Engineer: Which surface of the target does this 92-residue minibinder cover? The target is protein-L-isoaspartate O-methyltransferase, from Pseudomonadota. These are the two starting chains.
Target sequence: MTSARTRQRLIDRLIKQGIINKRVLDVIEKVPRHSFVDEALSSRAYEDTALPIGFGQTISQPYIVALMTELLVSLLPESGKFNRLLEIGTGCGYQAAILSSFANEVFSIERIKPLFHKSRQNLLKAGIKNVSLRLADGNLGWNNKSPFQGIIVAAAPLKIPKDLLMQLDDGGRIIAPIGDEKDQVLVCISRKGNNFDSESICPVKFVPLIQEI
Starting design: SRFSKKQQKEIDQSKLKRIRKALDYAVELGDPKLLRETAEELVDAGAEIVARKKGKKAEKEFREFQKKKVPELLKELEKYIEEAKKEKKKKQ

Predicted structure:
Amino acid sequence: MTSARTRQRLIDRLIKQGIINKRVLDVIEKVPRHSFVDEALSSRAYEDTALPIGFGQTISQPYIVALMTELLVSLLPESGKFNRLLEIGTGCGYQAAILSSFANEVFSIERIKPLFHKSRQNLLKAGIKNVSLRLADGNLGWNNKSPFQGIIVAAAPLKIPKDLLMQLDDGGRIIAPIGDEKDQVLVCISRKGNNFDSESICPVKFVPLIQEI
Amino acid sequence: SRFSKKQQKEIDQSKLKRIRKALDYAVELGDPKLLRETAEELVDAGAEIVARKKGKKAEKEFREFQKKKVPELLKELEKYIEEAKKEKKKKQ
């Protein structure tokens, strides 16, 4: 079921849980989440749950996508847009598609080649034109496109990679799960000059951010 | 606990803040059903924190106290919403 009623039920659940940014809610309602999952899972796309996308990866729960987006978008004036955003871990492309409504350009990095290709196909089918994809190690960020006004990390490192901190613009935020497979917390890291302040937001469970060194 | 004392405090505060914003939003919209639902979510979040810090007995006492207080508050807020709607109609 991909009906308007099914999407409205998700929106109502998100509001009850504290997602109240109208632009974020509008984008979540309009972006076709069911197009970012396997056809076999399409009827479950608007359940508030993570779903498998292959290769040991998942599309994040709609609530978590909404929360991470709202934490970032709260930096914007009512009708504003970021210039450049970075996402680490493109996955199926859904989070990038959501972010594309809030930025002039979204840069997204995926290390798993089949997912890189699938996300590109998904974004094309959804008509999303302002997302640039790279098949690379996300721990290094995308330095020649920095600085970024916001960075979303869709996999859990044990600690935030230094390169991502250095690529964050003054006044920007990184939204990332931090921890191991048992104990992870979503963290909001804000930059003010050369200082970084962090706030723990909620318990989460993301796949680990792989670092093979 | 699995999180540090500081982390858990921040997690608790962040959750309460988000649900409190949803409650305020329900008042702004004038939506009594959303108001009741967000009030219930706020009580549940508070009760969970009380249970973790002070145990199940304290959680039960907290919930019983809120059962008495929340309906009174909701009545006042719903009355406020109805009066605000009447003022809008008069000005149209």

Analyst: It covers a patch with two parts. One is helix and loop, with the target's Ile15, Lys16 and Ile20, and Tyr63 and Leu67 nearby. The other is strand, with the target's Asp183 to Val185 and Ser200 to Pro203. The binder's first helix spans both parts: its Glu10 hydrogen-bonds to Ser200, Ile11 sits among Val185, Ser200, Cys202 and Pro203, and Tyr25 lies on Ile15 and Ile20. Its second helix adds Leu34 on Ile15, with Glu37, Thr38 and Glu41 on Lys16. All of this is modelled: structures and binding outcomes alike are computed, and nothing here has been measured.

Engineer: Start with S14E, in the first helix. Does the binder bind the target better with it?

Analyst: No, much worse, by prediction. In the starting design, the binder's Ser14 rests on the target's Ile201. With Glu14 the model no longer settles on a trustworthy placement. A likely reason is charge, since glutamate is larger than serine and negative, and the target's Glu199 is close by. The starting design remains the running best.

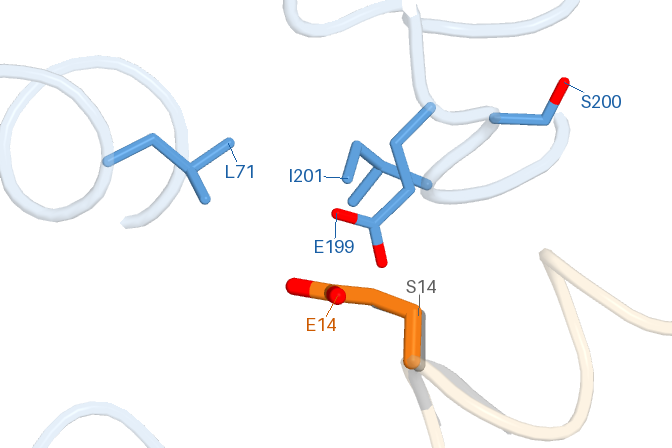
S14E, with the variant laid onto the earlier design's pose: old side chain gray, new one orange, and the target's Leu71, Glu199, Ser200 and Ile201 blue. Throughout, dashed lines are the polar contacts of just the one model drawn; the description keeps to bonds found in a majority of the models.

Engineer: Next is K21L, further along the same helix. Is it an upgrade over the running best for binding?

Analyst: No, it's predicted to be a steep downgrade. The binder's Lys21 lies against the target's Ile20, and with Leu21 the placement becomes unreliable. Leucine should suit an isoleucine neighbor, so the contacts don't explain this result. The running best is unchanged.

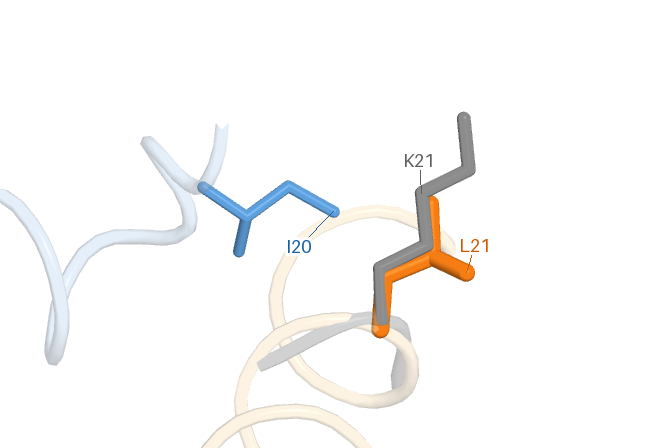
K21L beside the target's Ile20.

Engineer: Does binding survive Q7S + R18N intact?

Analyst: No, it is predicted to weaken greatly. The binder's Gln7 only grazes the target's Val185 and Ser200, while Arg18 hydrogen-bonds to Tyr63 and lies on Leu67. Neither replacement has a dependable modelled position. Asparagine is shorter than arginine and uncharged, so it may not reach Tyr63, but the two changes came together and the blame can't be divided. The design is set aside.

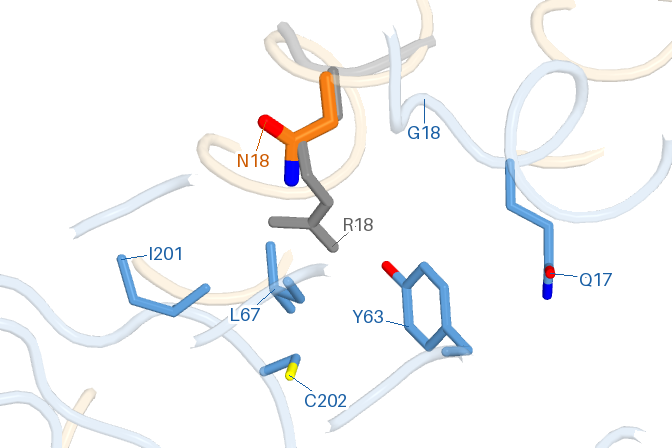
R18N, with the variant laid onto the earlier design's pose, near the target's Gln17, Gly18, Tyr63, Leu67, Ile201 and Cys202.

Engineer: Might the I19L variant be expected to bind the target more poorly?

Analyst: No; it should bind better, according to the predictions. The binder's Ile19, in the first helix, makes only slight contact with the target's Gln17. Leu19 rests on it properly. The two side chains are equal in size but differ in shape, and leucine's probably meets Gln17 more fully. I19L is carried forward as the running best.

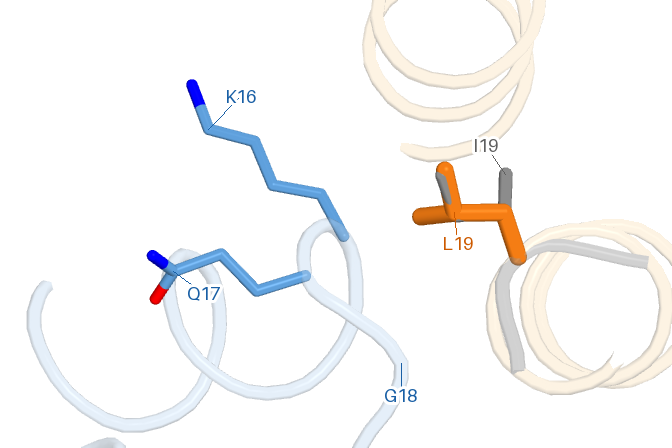
I19L beside the target's Lys16, Gln17 and Gly18.

Engineer: Back to position 14. Is this binder improved by S14A?

Analyst: It appears not; predicted binding worsens a great deal. Ser14 sits on the target's Ile201, whereas Ala14 makes only faint contact with Glu199, Ser200 and Ile201. Alanine is smaller and lacks the hydroxyl, which may leave this spot underfilled. The running best keeps Ser14.

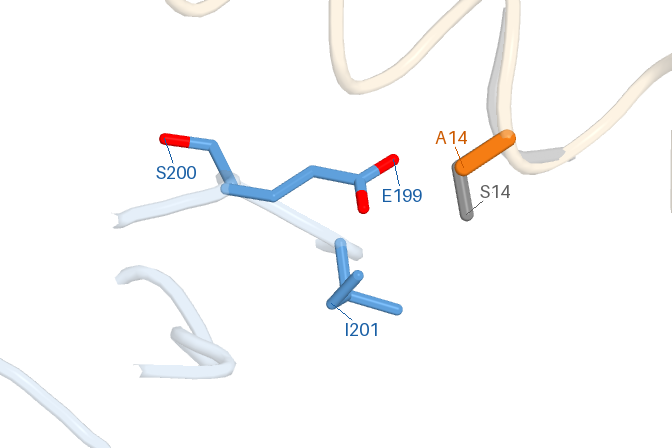
S14A near the target's Glu199, Ser200 and Ile201.

Engineer: Does L19V + L34R sacrifice binding strength?

Analyst: Yes, much of the predicted strength is sacrificed. The binder's Leu19 covers the target's Gln17, and Leu34, in the second helix, covers Ile15. Neither new side chain is placed reliably. A charged arginine is probably a poor match for Ile15, though the smaller valine could also contribute. The running best stands.

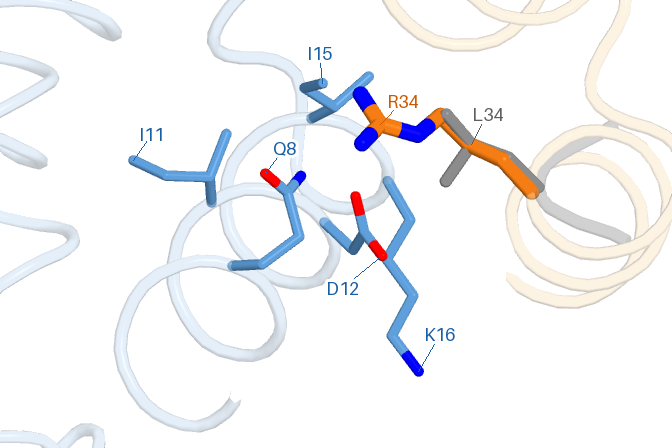
L34R, with the variant laid onto the earlier design's pose, near the target's Gln8, Ile11, Asp12, Ile15 and Lys16.

Engineer: Does the binder bind the target better with Q66M, in the third helix?

Analyst: No, about the same, by prediction. Neither Gln66 nor Met66 has a lasting contact with the target, so there is little here for the change to affect. It is not carried forward.

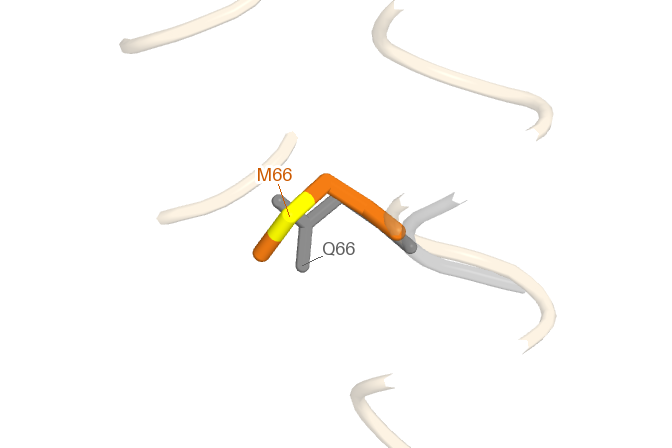
Q66M, with no target residue close enough to be drawn.

Engineer: Is D44N, in the second helix, an upgrade over the running best for binding?

Analyst: No, it's predicted to be a sideways move. Asp44 has no steady partner on the target, and neither does Asn44. Removing a negative charge here seems to matter little. The running best keeps Asp44.

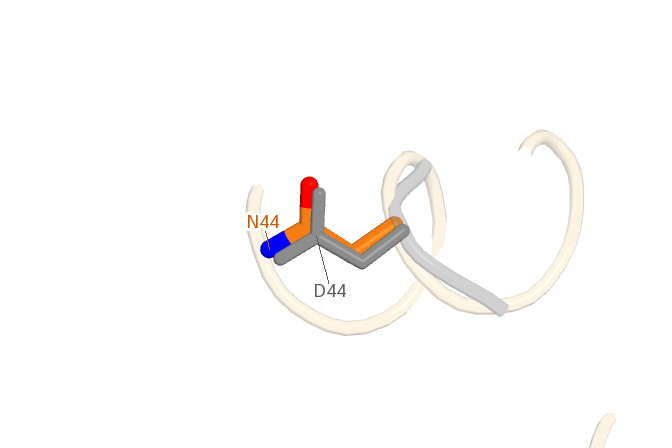
D44N, with no target residue close enough to be drawn.

Engineer: Does binding survive A22G intact?

Analyst: No, the predictions show it weakening greatly. The binder's Ala22, in the first helix, lightly touches the target's Ile15, Gly18 and Ile20, and Gly22 touches the same three. The binder's modelled pose shifts, but these contacts don't say why the loss is so large. Ala22 stays.

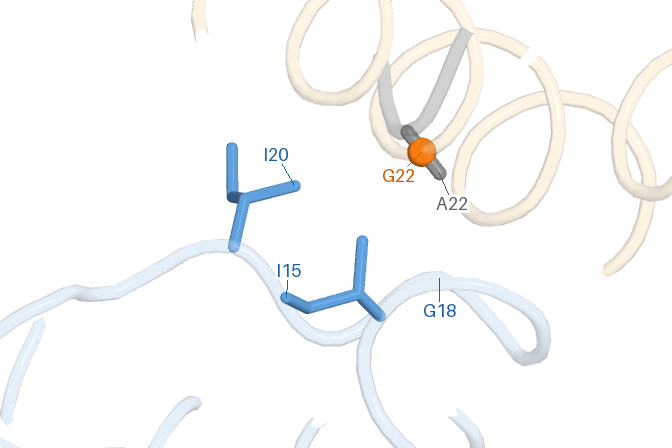
A22G near the target's Ile15, Gly18 and Ile20.

Engineer: Might the S14A + L19I variant be expected to bind the target more poorly?

Analyst: Yes, much poorer binding is expected. Ser14 loses its dependable place on the target's Ile201, and Leu19 its place on Gln17. S14A is costly by itself, and L19I restores the starting residue, which is predicted to be weaker than leucine. The drop fits both earlier results, though its shares can't be separated. Nothing is carried forward.

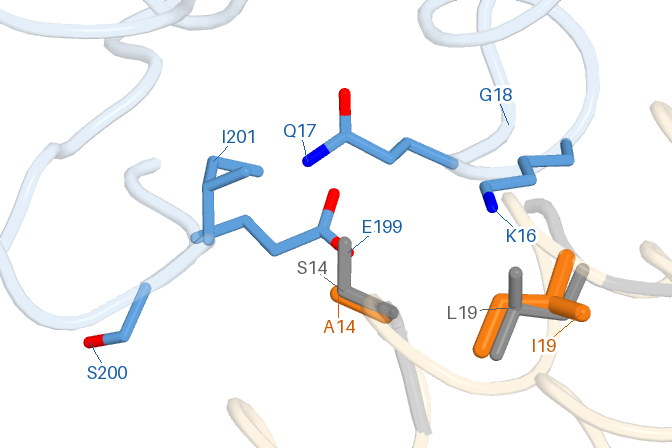
S14A and L19I, with the variant laid onto the earlier design's pose, near the target's Lys16, Gln17, Gly18, Glu199, Ser200 and Ile201.

Engineer: Is this binder improved by Y25I + E37R?

Analyst: It appears not; predicted binding worsens sharply. The binder's Tyr25 lies across the target's Ile15 and Ile20, and Glu37 lightly touches Lys16. Afterwards neither position is modelled with confidence. Isoleucine gives up an aromatic ring, and arginine brings positive charge towards a lysine. Either could hurt, and this design can't say which does. The running best is unchanged.

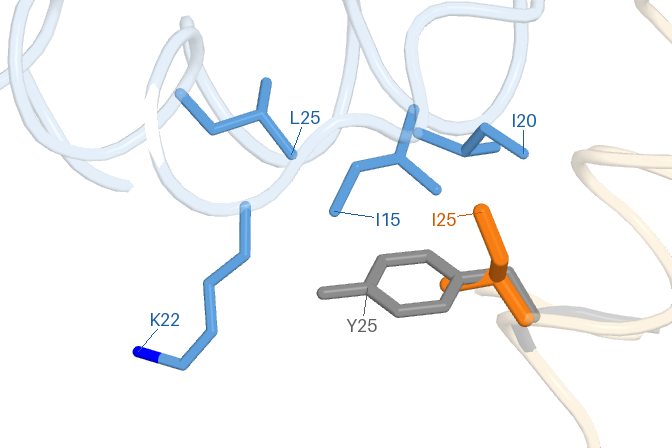
Y25I, with the variant laid onto the earlier design's pose, near the target's Ile15, Ile20, Lys22 and Leu25.

Engineer: Does T38R + E41R sacrifice binding strength?

Analyst: Yes, a great deal of it, by prediction. The binder's Thr38 and Glu41, both in the second helix, rest on the target's Lys16. Two arginines there probably repel that lysine, and the model finds no pose it can trust. The running best keeps both original residues.

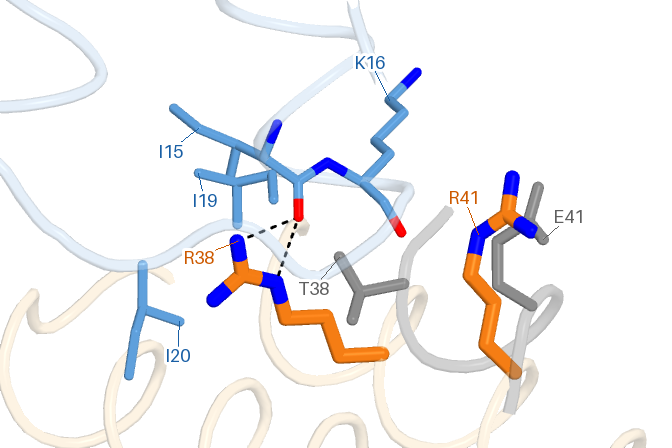
T38R and E41R near the target's Ile15, Lys16, Ile19 and Ile20.

Engineer: Does the binder bind the target better with L34K?

Analyst: No, much worse, by prediction. Leu34 covers the target's Ile15, and Lys34 has no reliable placement. This change stands alone, so the loss belongs to position 34. A charged side chain likely makes a poor partner for Ile15, even with the target's Asp12 nearby. Leu34 stays.

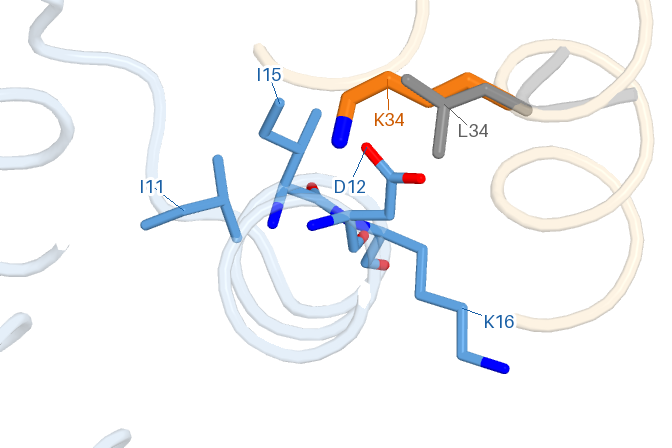
L34K, with the variant laid onto the earlier design's pose, near the target's Ile11, Asp12, Ile15 and Lys16.

Engineer: Is E10L + L34V an upgrade over the running best for binding?

Analyst: No, it's a severe downgrade in the predictions. The binder's Glu10 hydrogen-bonds to the target's Ser200, including its backbone. Leu10 can't do that through its side chain, and it ends up on Ile15 in a different pose. Val34 has no steady contact. Losing the polar partner for Ser200 is a plausible cause, but the smaller valine may share it. The running best stands.

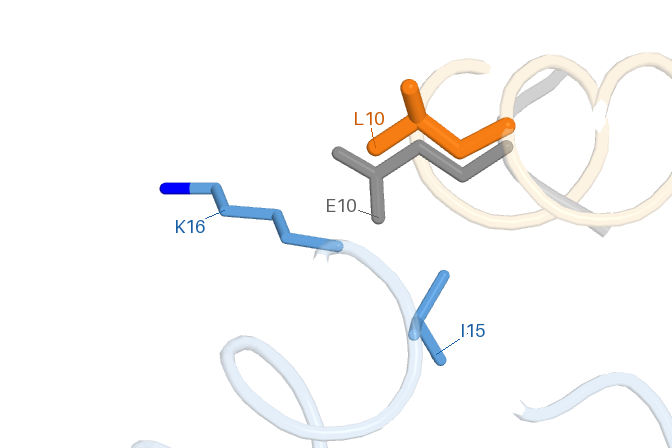
E10L, with the old binder laid onto the new pose, near the target's Ile15 and Lys16.

Engineer: Does binding survive A22G + T38A intact?

Analyst: Yes, and it is predicted to improve. Gly22 keeps the light touches on the target's Ile15, Gly18 and Ile20, and Ala38 still rests on Lys16. The new contacts are elsewhere: the binder's Tyr25 reaches Lys22, Glu28 forms a salt bridge with Lys22, and Glu37 forms one with Lys16. These opposite-charge pairs may account for the gain. A22G alone is harmful and T38A is untested alone, so the credit belongs to the pair. Both changes are carried forward.

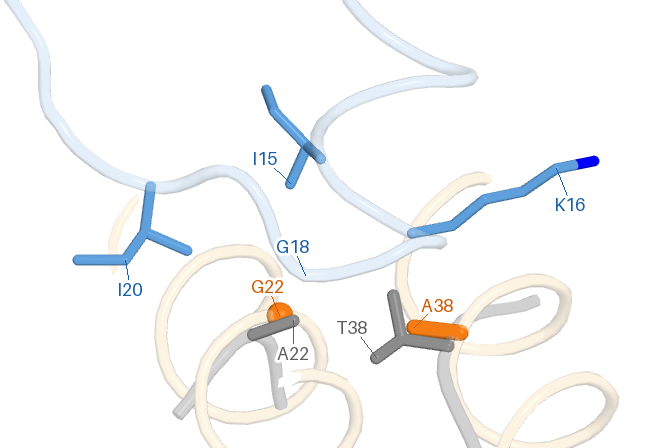
A22G and T38A near the target's Ile15, Lys16, Gly18 and Ile20.

Engineer: Might the S14N + D44N variant be expected to bind the target more poorly?

Analyst: Yes, far poorer binding is expected. Ser14 rests on the target's Ile201, and Asn14 has no trustworthy position. Asp44 touches nothing steadily, and D44N was neutral in the earlier running best, so suspicion falls on the bulkier Asn14, without proof. The running best is unchanged.

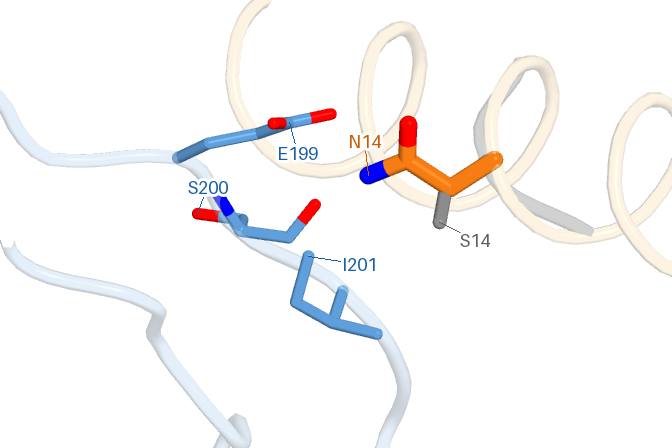
S14N, with the variant laid onto the earlier design's pose, near the target's Glu199, Ser200 and Ile201.

Engineer: Is this binder improved by Q7E + S14N?

Analyst: It appears not; predicted binding hardly changes. Glu7 grazes the target's Val185 and Ser200 just as Gln7 does. Asn14 now hydrogen-bonds to Glu199 and to the backbone of Ser200, while the salt bridge between the binder's Arg2 and the target's Asp183 disappears. Those gains and that loss may roughly cancel. The pair is not carried forward.

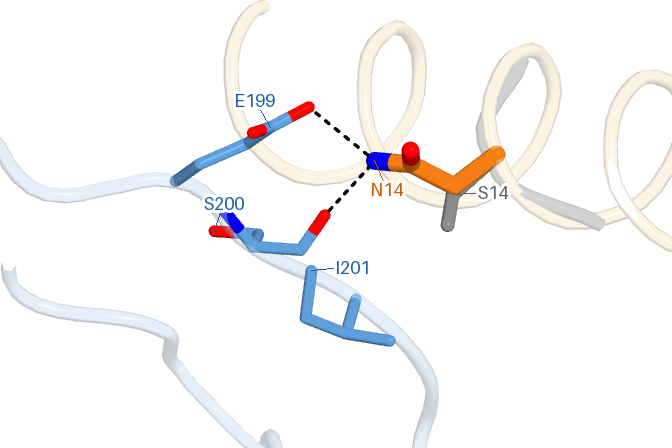
S14N near the target's Glu199, Ser200 and Ile201.

Engineer: Does S14N by itself sacrifice binding strength?

Analyst: Yes, a large share of it, by prediction. The binder takes a different pose, in which Asn14 leaves Ile201, hydrogen-bonds to the backbone of the target's Ile15 and rests on Gly18 and Ile20. Asparagine evidently can be modelled at the original site when Glu7 is present, but the contacts don't show why Glu7 matters. Ser14 stays.

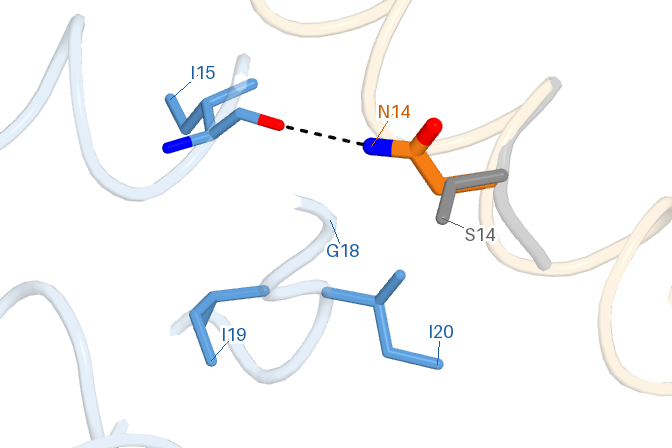
S14N, with the old binder laid onto the new pose, near the target's Ile15, Gly18, Ile19 and Ile20.

Engineer: So which design is the overall best?

Analyst: The one carrying I19L, A22G and T38A, predicted to bind far better than the starting design.
Final design: SRFSKKQQKEIDQSKLKRLRKGLDYAVELGDPKLLREAAEELVDAGAEIVARKKGKKAEKEFREFQKKKVPELLKELEKYIEEAKKEKKKKQ

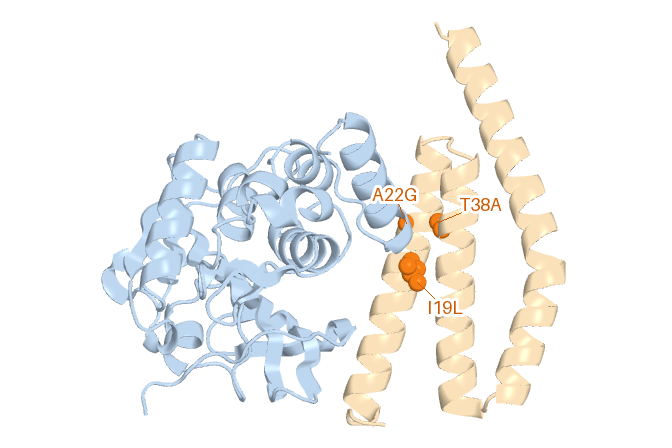
The whole final complex, target pale blue and binder pale orange, with the side chains that differ from the start as orange spheres.

Engineer: What does this target want from a binder?

Analyst: The predictions favor a first helix that carries most of the interface. Position 14 wants a small polar serine: glutamate, alanine and asparagine each fail alone, and asparagine holds level only alongside Glu7. Position 19 favors leucine over isoleucine, against the target's Gln17. Lysine is worth keeping at 21, where leucine fails for unclear reasons. Glu10 for Ser200, Arg18 for Tyr63 and aromatic Tyr25 for Ile15 and Ile20 also look worth keeping, though each was changed only alongside another residue.

In the second helix, position 34 wants a greasy leucine on Ile15. Lysine fails there alone, and arginine and valine fail in pairs. Around the target's Lys16 and Lys22, negative side chains such as Glu37 and Glu28 fit, and added arginines are best avoided. Gly22 is favored only together with Ala38. One untested blemish remains: the binder's Asp31 lies near the target's Asp12, and like charges repel. Positions 44 and 66, away from the target, offer little to gain.